# Mutating a nanobody against a Mesorhizobium DUF5615 protein

The target is a DUF5615 domain-containing protein from Mesorhizobium, possibly just one domain of it. Its site combines helices, strands and loops, including a stretch near the N-terminus.

Target sequence: MAWVRLTNDPADVAEVAQDWARSAHSKFLVDENLGPEVARVLRDQGFNVRDVWQEGLDGKSDEAVFQHAWRTRRILLTHDTDFMDDRSFPEHSNAGVVVLPGGHGNDEALGKALAMLVSYMGRMPEIWRKSKIIITANGEMTIRCRQDDGRMGIQRYRVRQGVSEIWEDK

Starting nanobody: EVQLVESGGGLVQAGGSLGLSCSASGLTVRYASSGWYRQAPGKQREFVARIYPFGSKDYADTVKGRFTISRDNAKNTVYLQMNSLKPEDTAVYYCSSETILQREYWGQGTLVTVSS

Folding the sequences together gives this model.
């Protein structure tokens, strides 16, 4: 089992990071447990971003926030790993969930995670529907999504020295 | 050096069927969003179908119910099965693939001609 390059093109990550702003089609809902800088950074990059206060969701349950994200077709950005539970937050009403590292005293890790989010998730919002995603403080991204054969699929990505890699579990 | 190579194009009568293949190297189609686009003479390139890394699929309205996209991860190949073909389906068909990095790679195209 090893990390392998995602493509043979050494410029993939750098080009995506430079050009995504003109094709920022993903819409986000930022949960209350992330700092206000998350929404600001994403808006500066051209994304359509709302937070729970703008949507009138402050003080509402996590289930209400999740359903609102589905109804408004927004990828939910949160620090709360409880959203990863498919029994409470089912895939049939999941518009996409991304768990980011906590912002509390961890600005560098959050900044790296946001850069990875922007690089990977900006252009094709449809790819992320029904997915549940964790981006870790060390810059690894794990995507969990139902496959077309009905089994749950998992893909793991990282950026290392400007190169995107995927974990091949063989 | 990412390469996509289409095959399977040709001449077919209206109402007939044709299967296209797109063989990939330099990327692994399991981890890519791969699709088909077409361009008729004098027209803009248009979306036909796409298959996503976890297997969900999307189709242009003009081909829904007639065309099927699929993928064979072991052969690193993406397919487009075209049924109930119409003269309006005549075009050069292009395969495209991109990983989650959103950089698209394109094949050279394969010509499909549907005669009346």
């Amino acid at each position: 089992m090893a990390w392998v390059r995602l493509t043979n093109d050494p410029a993939d990550v750098a080009e995506v990071a430079q050009d995504w702003a003109r094709s920022a089609h993903s819409k986000f809902l930022v949960d209350e447990n992330l700092g206000p800088e998350v929404a600001r950074v994403l808006r500066d990059q051209g994304f359509n971003v709302r937070d729970v206060w703008q949507e009138g969701l402050d003080g509402k349950s996590d289930e209400a926030v999740f359903q609102h994200a589905w109804r408004t077709r927004r990828i939910l950005l949160t620090h709360d790993t409880d959203f990863m539970d498919d029994r409470s937050f089912p895939e049939h009403s999941n518009a996409g969930v991304v768990v980011l590292p906590g912002g509390h005293g961890n600005d560098e890790a959050l900044g790296k995670a946001l850069a990875m989010l922007v690089s990977y998730m900006g252009r094709m919002p449809e790819i992320w529907r029904k997915s549940k995603i964790i981006i870790t403080a060390n810059g690894e991204m794990t995507i969990r999504c139902r496959q077309d054969d009905g089994r749950m699929g998992i893909q793991r990505y990282r950026v290392r020295q400007g190169v995107s890699e995927i974990w091949e579990d063989k | 050096e990412v390469q996509l190579v289409e095959s399977g194009g040709g001449l077919v009568q209206a109402g007939g069927s044709l299967g296209l293949s797109c063989s990939a190297s330099g990327l692994t189609v399991r981890y890519a969003s791969s699709g088909w686009y077409r361009q008729a003479p004098g027209k803009q390139r248009e979306f036909v179908a796409r298959i996503y890394p976890f297997g969900s699929k999307d189709y242009a309205d003009t081909v829904k119910g007639r065309f099927t996209i699929s993928r064979d991860n072991a052969k690193n190949t993406v397919y487009l099965q075209m049924n109930s073909l119409k003269p309006e389906d005549t075009a050069v068909y292009y395969c495209s693939s991109e990983t989650i990095l959103q950089r698209e790679y394109w094949g050279q195209g394969t010509l499909v001609t549907v005669s009346s």

Residues are numbered sequentially along each chain, not by an antibody scheme, and all mutations are in the nanobody. Every structure and binding outcome here is a computed prediction, with no measurement behind it. The starting design is the first lead.

## F54L

Problem: Is F54L predicted to improve on the current lead?

Solution: No, it is a large step backward. In CDR2, F54 lies against target I143, C145, Q147, G153 and Q155, and hydrogen-bonds to D148 backbone to backbone. The leucine variant cannot be placed reliably. This strand surface probably needs a broad, flat ring.

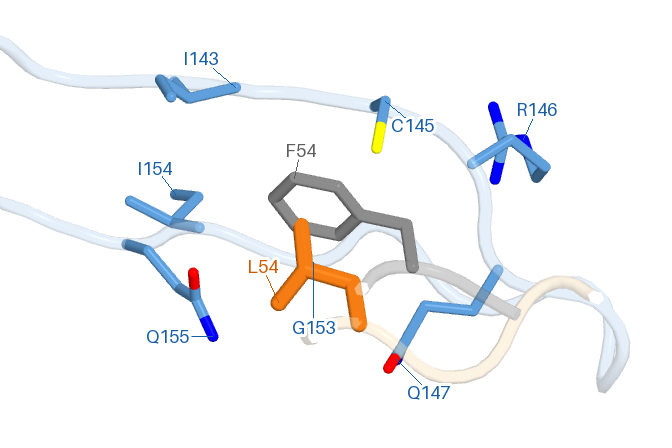
F54L near target I143, C145 and Q155, with the old side chain gray, the new one orange and target residues blue. Throughout, dashed lines are the polar contacts of just the one model drawn; the discussion ignores those that don't recur across predictions.

## Y31K

Problem: Is Y31K expected to bind better or worse than the current lead?

Solution: Far worse. Y31, in CDR1, rests on target Q155 and I166. With lysine, no dependable binding mode emerges, perhaps because a flexible, charged chain cannot replace the ring's packing.

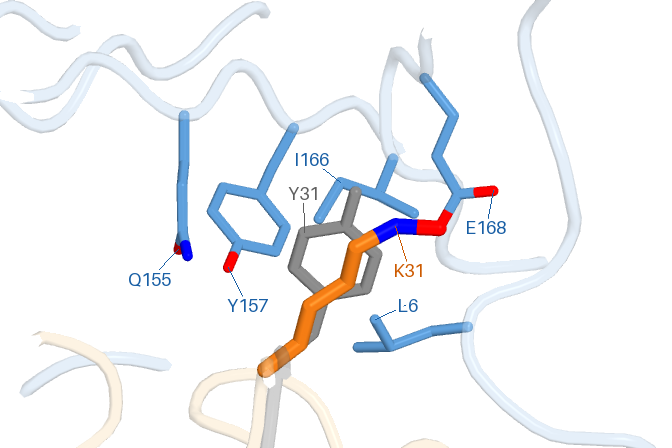
Y31K with target Q155, I166 and E168.

## L27R

Problem: Does L27R compromise predicted binding?

Solution: Yes, severely. L27, in CDR1, only grazes target L6 and T7, yet the arginine variant has no convincing placement. The contacts do not explain this; leucine may support the loop's own shape.

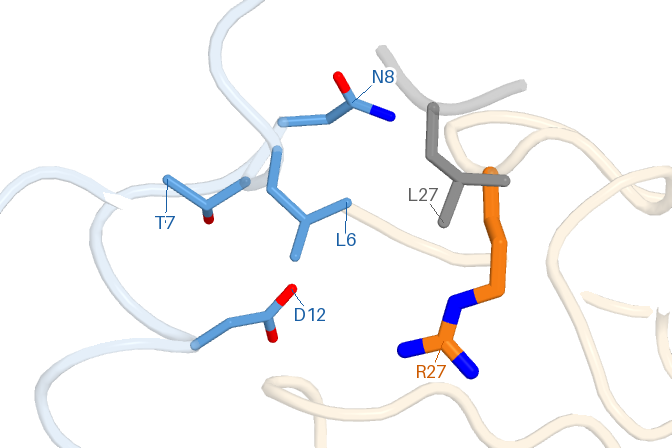
L27R beside target L6, T7 and N8.

## P53N

Problem: Does P53N improve modelled binding?

Solution: Yes. The CDR2 proline sits against target I127, whereas asparagine hydrogen-bonds to target Q155. An amide can both donate and accept hydrogen bonds, which plausibly suits this polar neighbor. The variant becomes the lead.

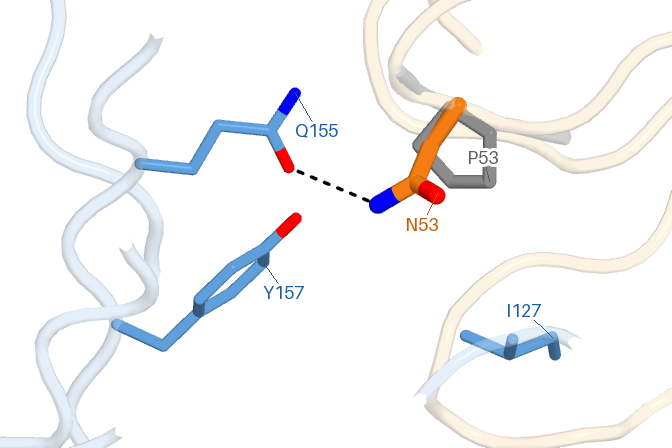
P53N with target I127, Q155 and Y157.

## T99V

Problem: Is T99V predicted to outperform the current lead?

Solution: Yes, it is an improvement and is kept. Both residues at this CDR3 position touch target L6, but valine replaces a hydroxyl with a methyl, probably a better match for leucine. CDR1 also engages further: G26 and T28 gain backbone hydrogen bonds to target T7 and L6, and Y31 reaches L6. Some packing by nanobody Y52, I100 and L101 is lost.

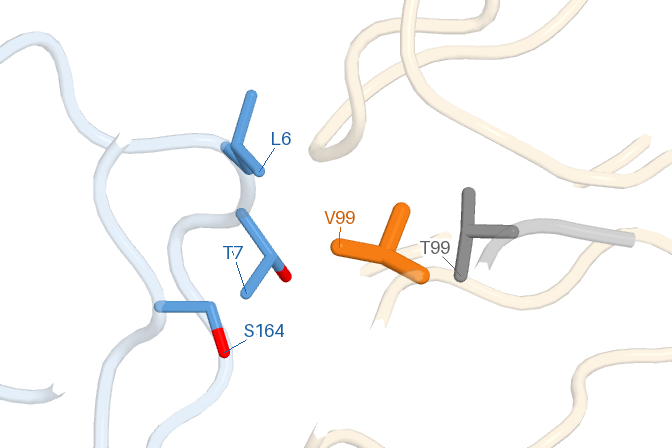
T99V among target L6, T7 and S164.

## S33Y and L101F

Problem: Should S33Y with L101F bind better or worse than the current lead?

Solution: Better, by prediction, and both carry forward. In CDR1, S33 touches target M124; tyrosine instead meets Y120 and I127 and hydrogen-bonds to Y120. In CDR3, L101 contacts target M116 and V159, with a backbone hydrogen bond to S119. Phenylalanine trades that bond for packing against S119 and also reaches M141. Both rings plausibly add buried surface, but this variant cannot divide the credit.

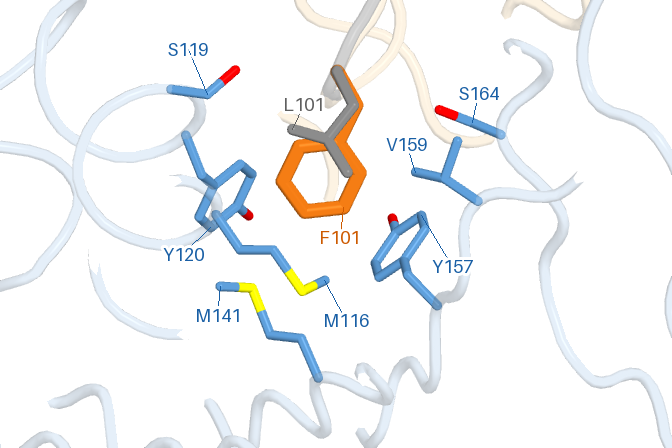
L101F with target M116, S119, M141 and V159.

## F101L

Problem: Does reverting with F101L weaken computed binding?

Solution: Yes, so F101 stays. Leucine still touches target M116, S119 and V159 but misses M141, and nanobody N53 loses a hydrogen bond to target Y120. With Y33 unchanged, this isolates a benefit from phenylalanine, which likely fills the hydrophobic pocket more fully.

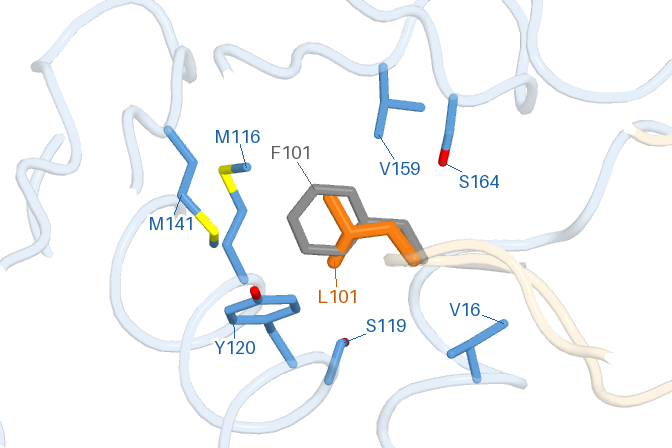
F101L near target M116, M141 and V159.

## G26N and Y31N

Problem: Do G26N and Y31N together improve predicted binding?

Solution: No, they make it much worse, and both are dropped. The backbone of G26 hydrogen-bonds to target T7 and N8, which asparagine merely brushes. N31 keeps tyrosine's hydrogen bond to target E168 and its contacts with L6 and I166, but loses packing on Q155 and E168. Nanobody T28 also loses its backbone bond to target L6. CDR1 seems to loosen, though either mutation could be responsible.

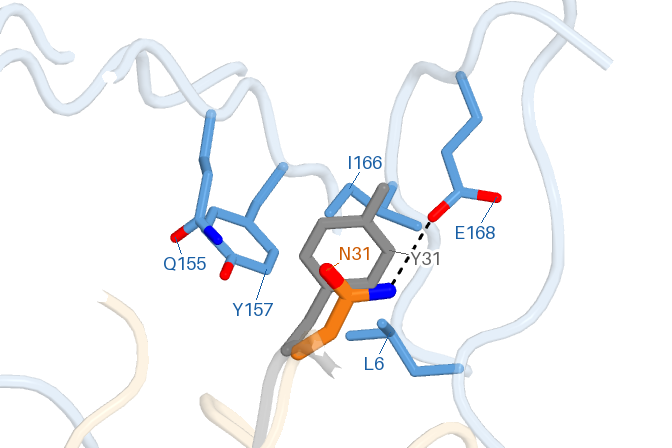
Y31N with target L6, Q155, I166 and E168.

## Y33I and E98W

Problem: Is Y33I with E98W an expected improvement on the current lead?

Solution: Yes, and the pair is adopted. I33 retains contact with target I127 but gives up tyrosine's packing and hydrogen bond with Y120. In CDR3, E98 forms a salt bridge with target R123; tryptophan instead lies against W20, Y120, M124 and I127. Covering this hydrophobic helical surface may be worth more than the lost polar bonds, although neither mutation is tested alone.

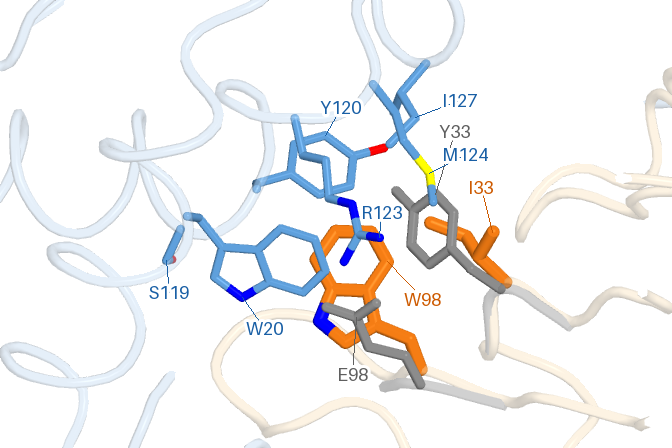
E98W and Y33I with target W20, Y120, R123, M124 and I127.

## G26E and F54V

Problem: Would G26E with F54V bind better or worse than the current lead in the model?

Solution: Far worse, so the lead stands. Glutamate loses glycine's backbone bonds to target T7 and N8 and only skims L6 and T7. Valine keeps just C145 and Q155 from the target patch under F54, and the backbone bond to D148 disappears. Two apparent anchors weaken at once, so their shares of the loss are unknown.

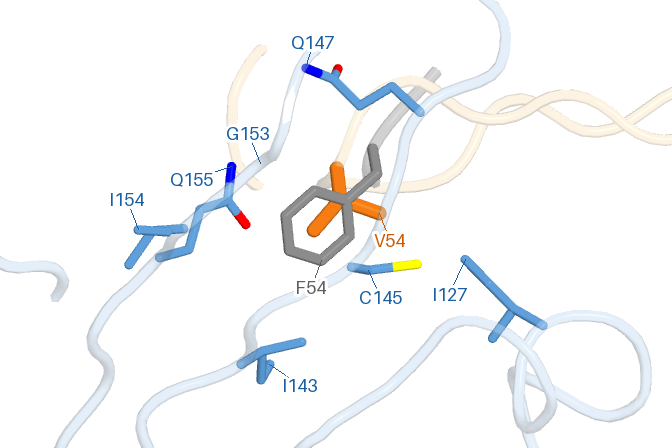
F54V with target I143, C145, G153 and Q155.

## F101L and Q102T

Problem: Do F101L and Q102T compromise predicted binding?

Solution: Yes, and neither is kept. F101 now touches target V13, M116, M141, Y157, V159 and S164; leucine retains only M116 and V159, adding a backbone bond to S119. Next along CDR3, Q102 contacts target T7 and S164 and hydrogen-bonds to the G162 backbone, while threonine keeps only T7. The earlier reversion suggests that F101L could account for the decline, leaving threonine's effect uncertain.

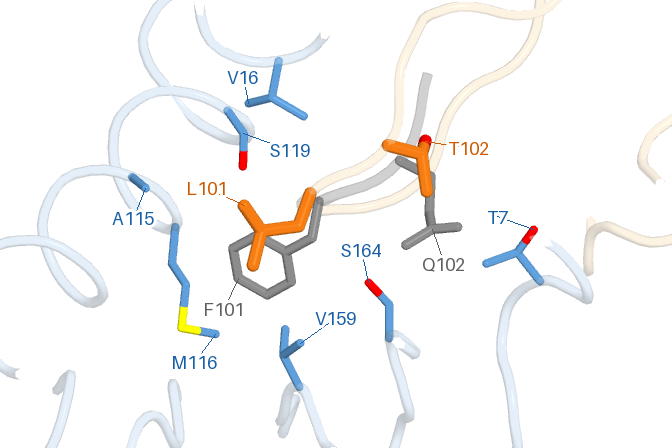
F101L and Q102T with target T7, M116, V159 and S164.

## F54R and Y105V

Problem: Does F54R with Y105V improve computed binding?

Solution: No, it is much worse and is discarded. Arginine preserves the backbone bond to target D148 but leaves the strand patch for I127, touching it and hydrogen-bonding to its backbone. In CDR3, Y105 packs against and hydrogen-bonds to target D9, whereas valine finds no lasting partner. The result fits a need for a ring at 54, but losing Y105 may also contribute.

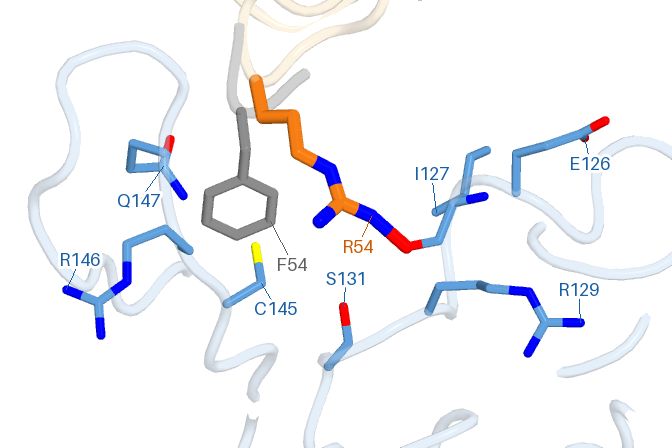
F54R with target I127, C145 and Q147.

## Q102G

Problem: Is Q102G predicted to be an improvement on the current lead?

Solution: No, the two are roughly equal, and Q102 remains. Glycine loses the hydrogen bond to target G162 and comes only lightly against V16 and S164. Nearby, nanobody W98 and I100 lose contact with target Y120 but gain R123 and W128, respectively. Glutamine's contacts appear dispensable, or else these shifts compensate.

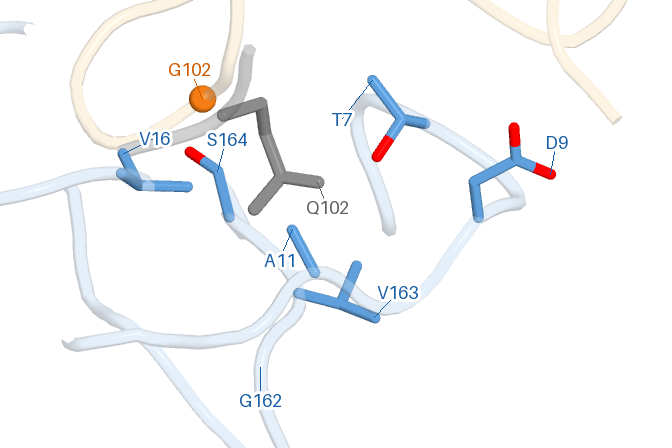
Q102G near target T7, V16, G162 and S164.

## Y52W

Problem: Is Y52W expected to bind better or worse than the current lead?

Solution: Far worse, and it is set aside. Y52, in CDR2, rests on target E126 and I127. Tryptophan reaches I127, W128 and C145, and nanobody N53 gains a hydrogen bond to target Y157, while T28 loses its packing on target L6. The contacts alone do not explain the size of the drop; the larger ring may crowd the interface.

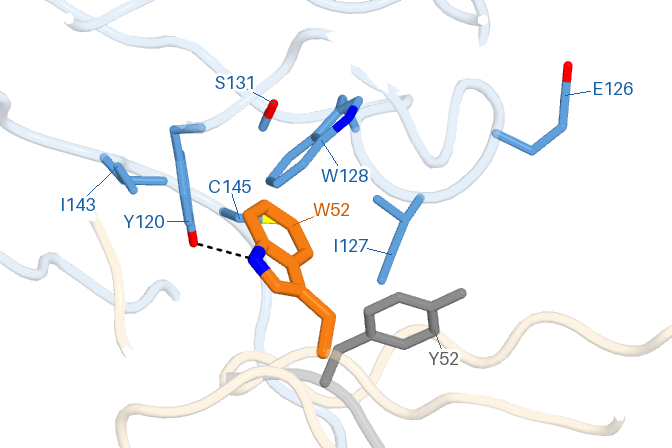
Y52W with target E126, I127, W128 and C145.

## Y52T

Problem: Does Y52T compromise modelled binding?

Solution: No, it strengthens it, and the variant becomes the lead. Threonine gives up target E126 and hardly reaches I127. Nanobody N53 gains the hydrogen bond to target Y157, but it also does so with Y52W, so that bond alone cannot be the reason. With threonine ahead of tyrosine and tryptophan far behind, less bulk probably lets CDR2 settle more comfortably.

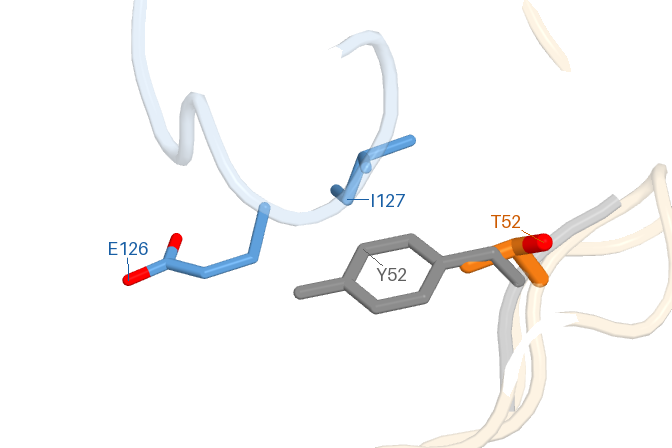
Y52T beside target E126 and I127.

## The resulting design

The best design overall carries S33I, Y52T, P53N, E98W, T99V and L101F. It is predicted to bind far better than the start, with a confidently modelled interface.

Final nanobody: EVQLVESGGGLVQAGGSLGLSCSASGLTVRYAISGWYRQAPGKQREFVARITNFGSKDYADTVKGRFTISRDNAKNTVYLQMNSLKPEDTAVYYCSSWVIFQREYWGQGTLVTVSS

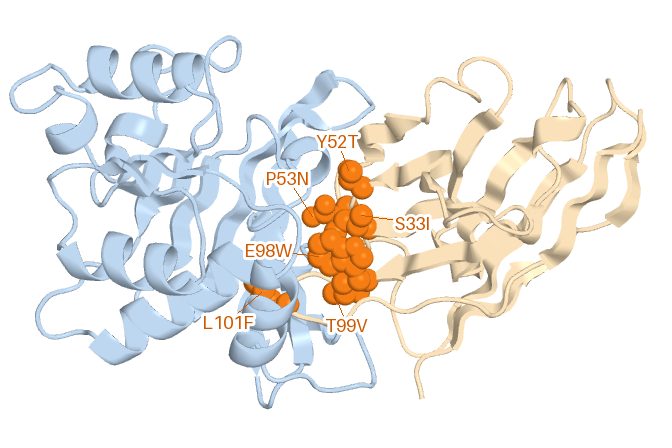
The whole final complex, with the target pale blue, the nanobody pale orange and side chains that differ from the start as orange spheres.

## What this target wants

The predictions favor aromatic rings at separate sites: nanobody F54 on the target strands around I143 and C145, F101 against target M116, M141 and V159, and Y31 beside target L6 and I166. W98 over target W20 and I127 is favored together with I33.

Around these, the models prefer valine at nanobody position 99 against target L6, asparagine at 53 for hydrogen bonds to target Q155 and Y157, and a small residue such as threonine at 52. Nanobody G26 and T28 bond to the target's N-terminal loop through their backbones. G26 and Y105 seem worth keeping, although each is changed only in paired mutations, while position 102 tolerates glycine.

The predictions argue against replacing the rings at nanobody positions 31, 54 and 101, putting arginine at 27, or adding bulk at 52.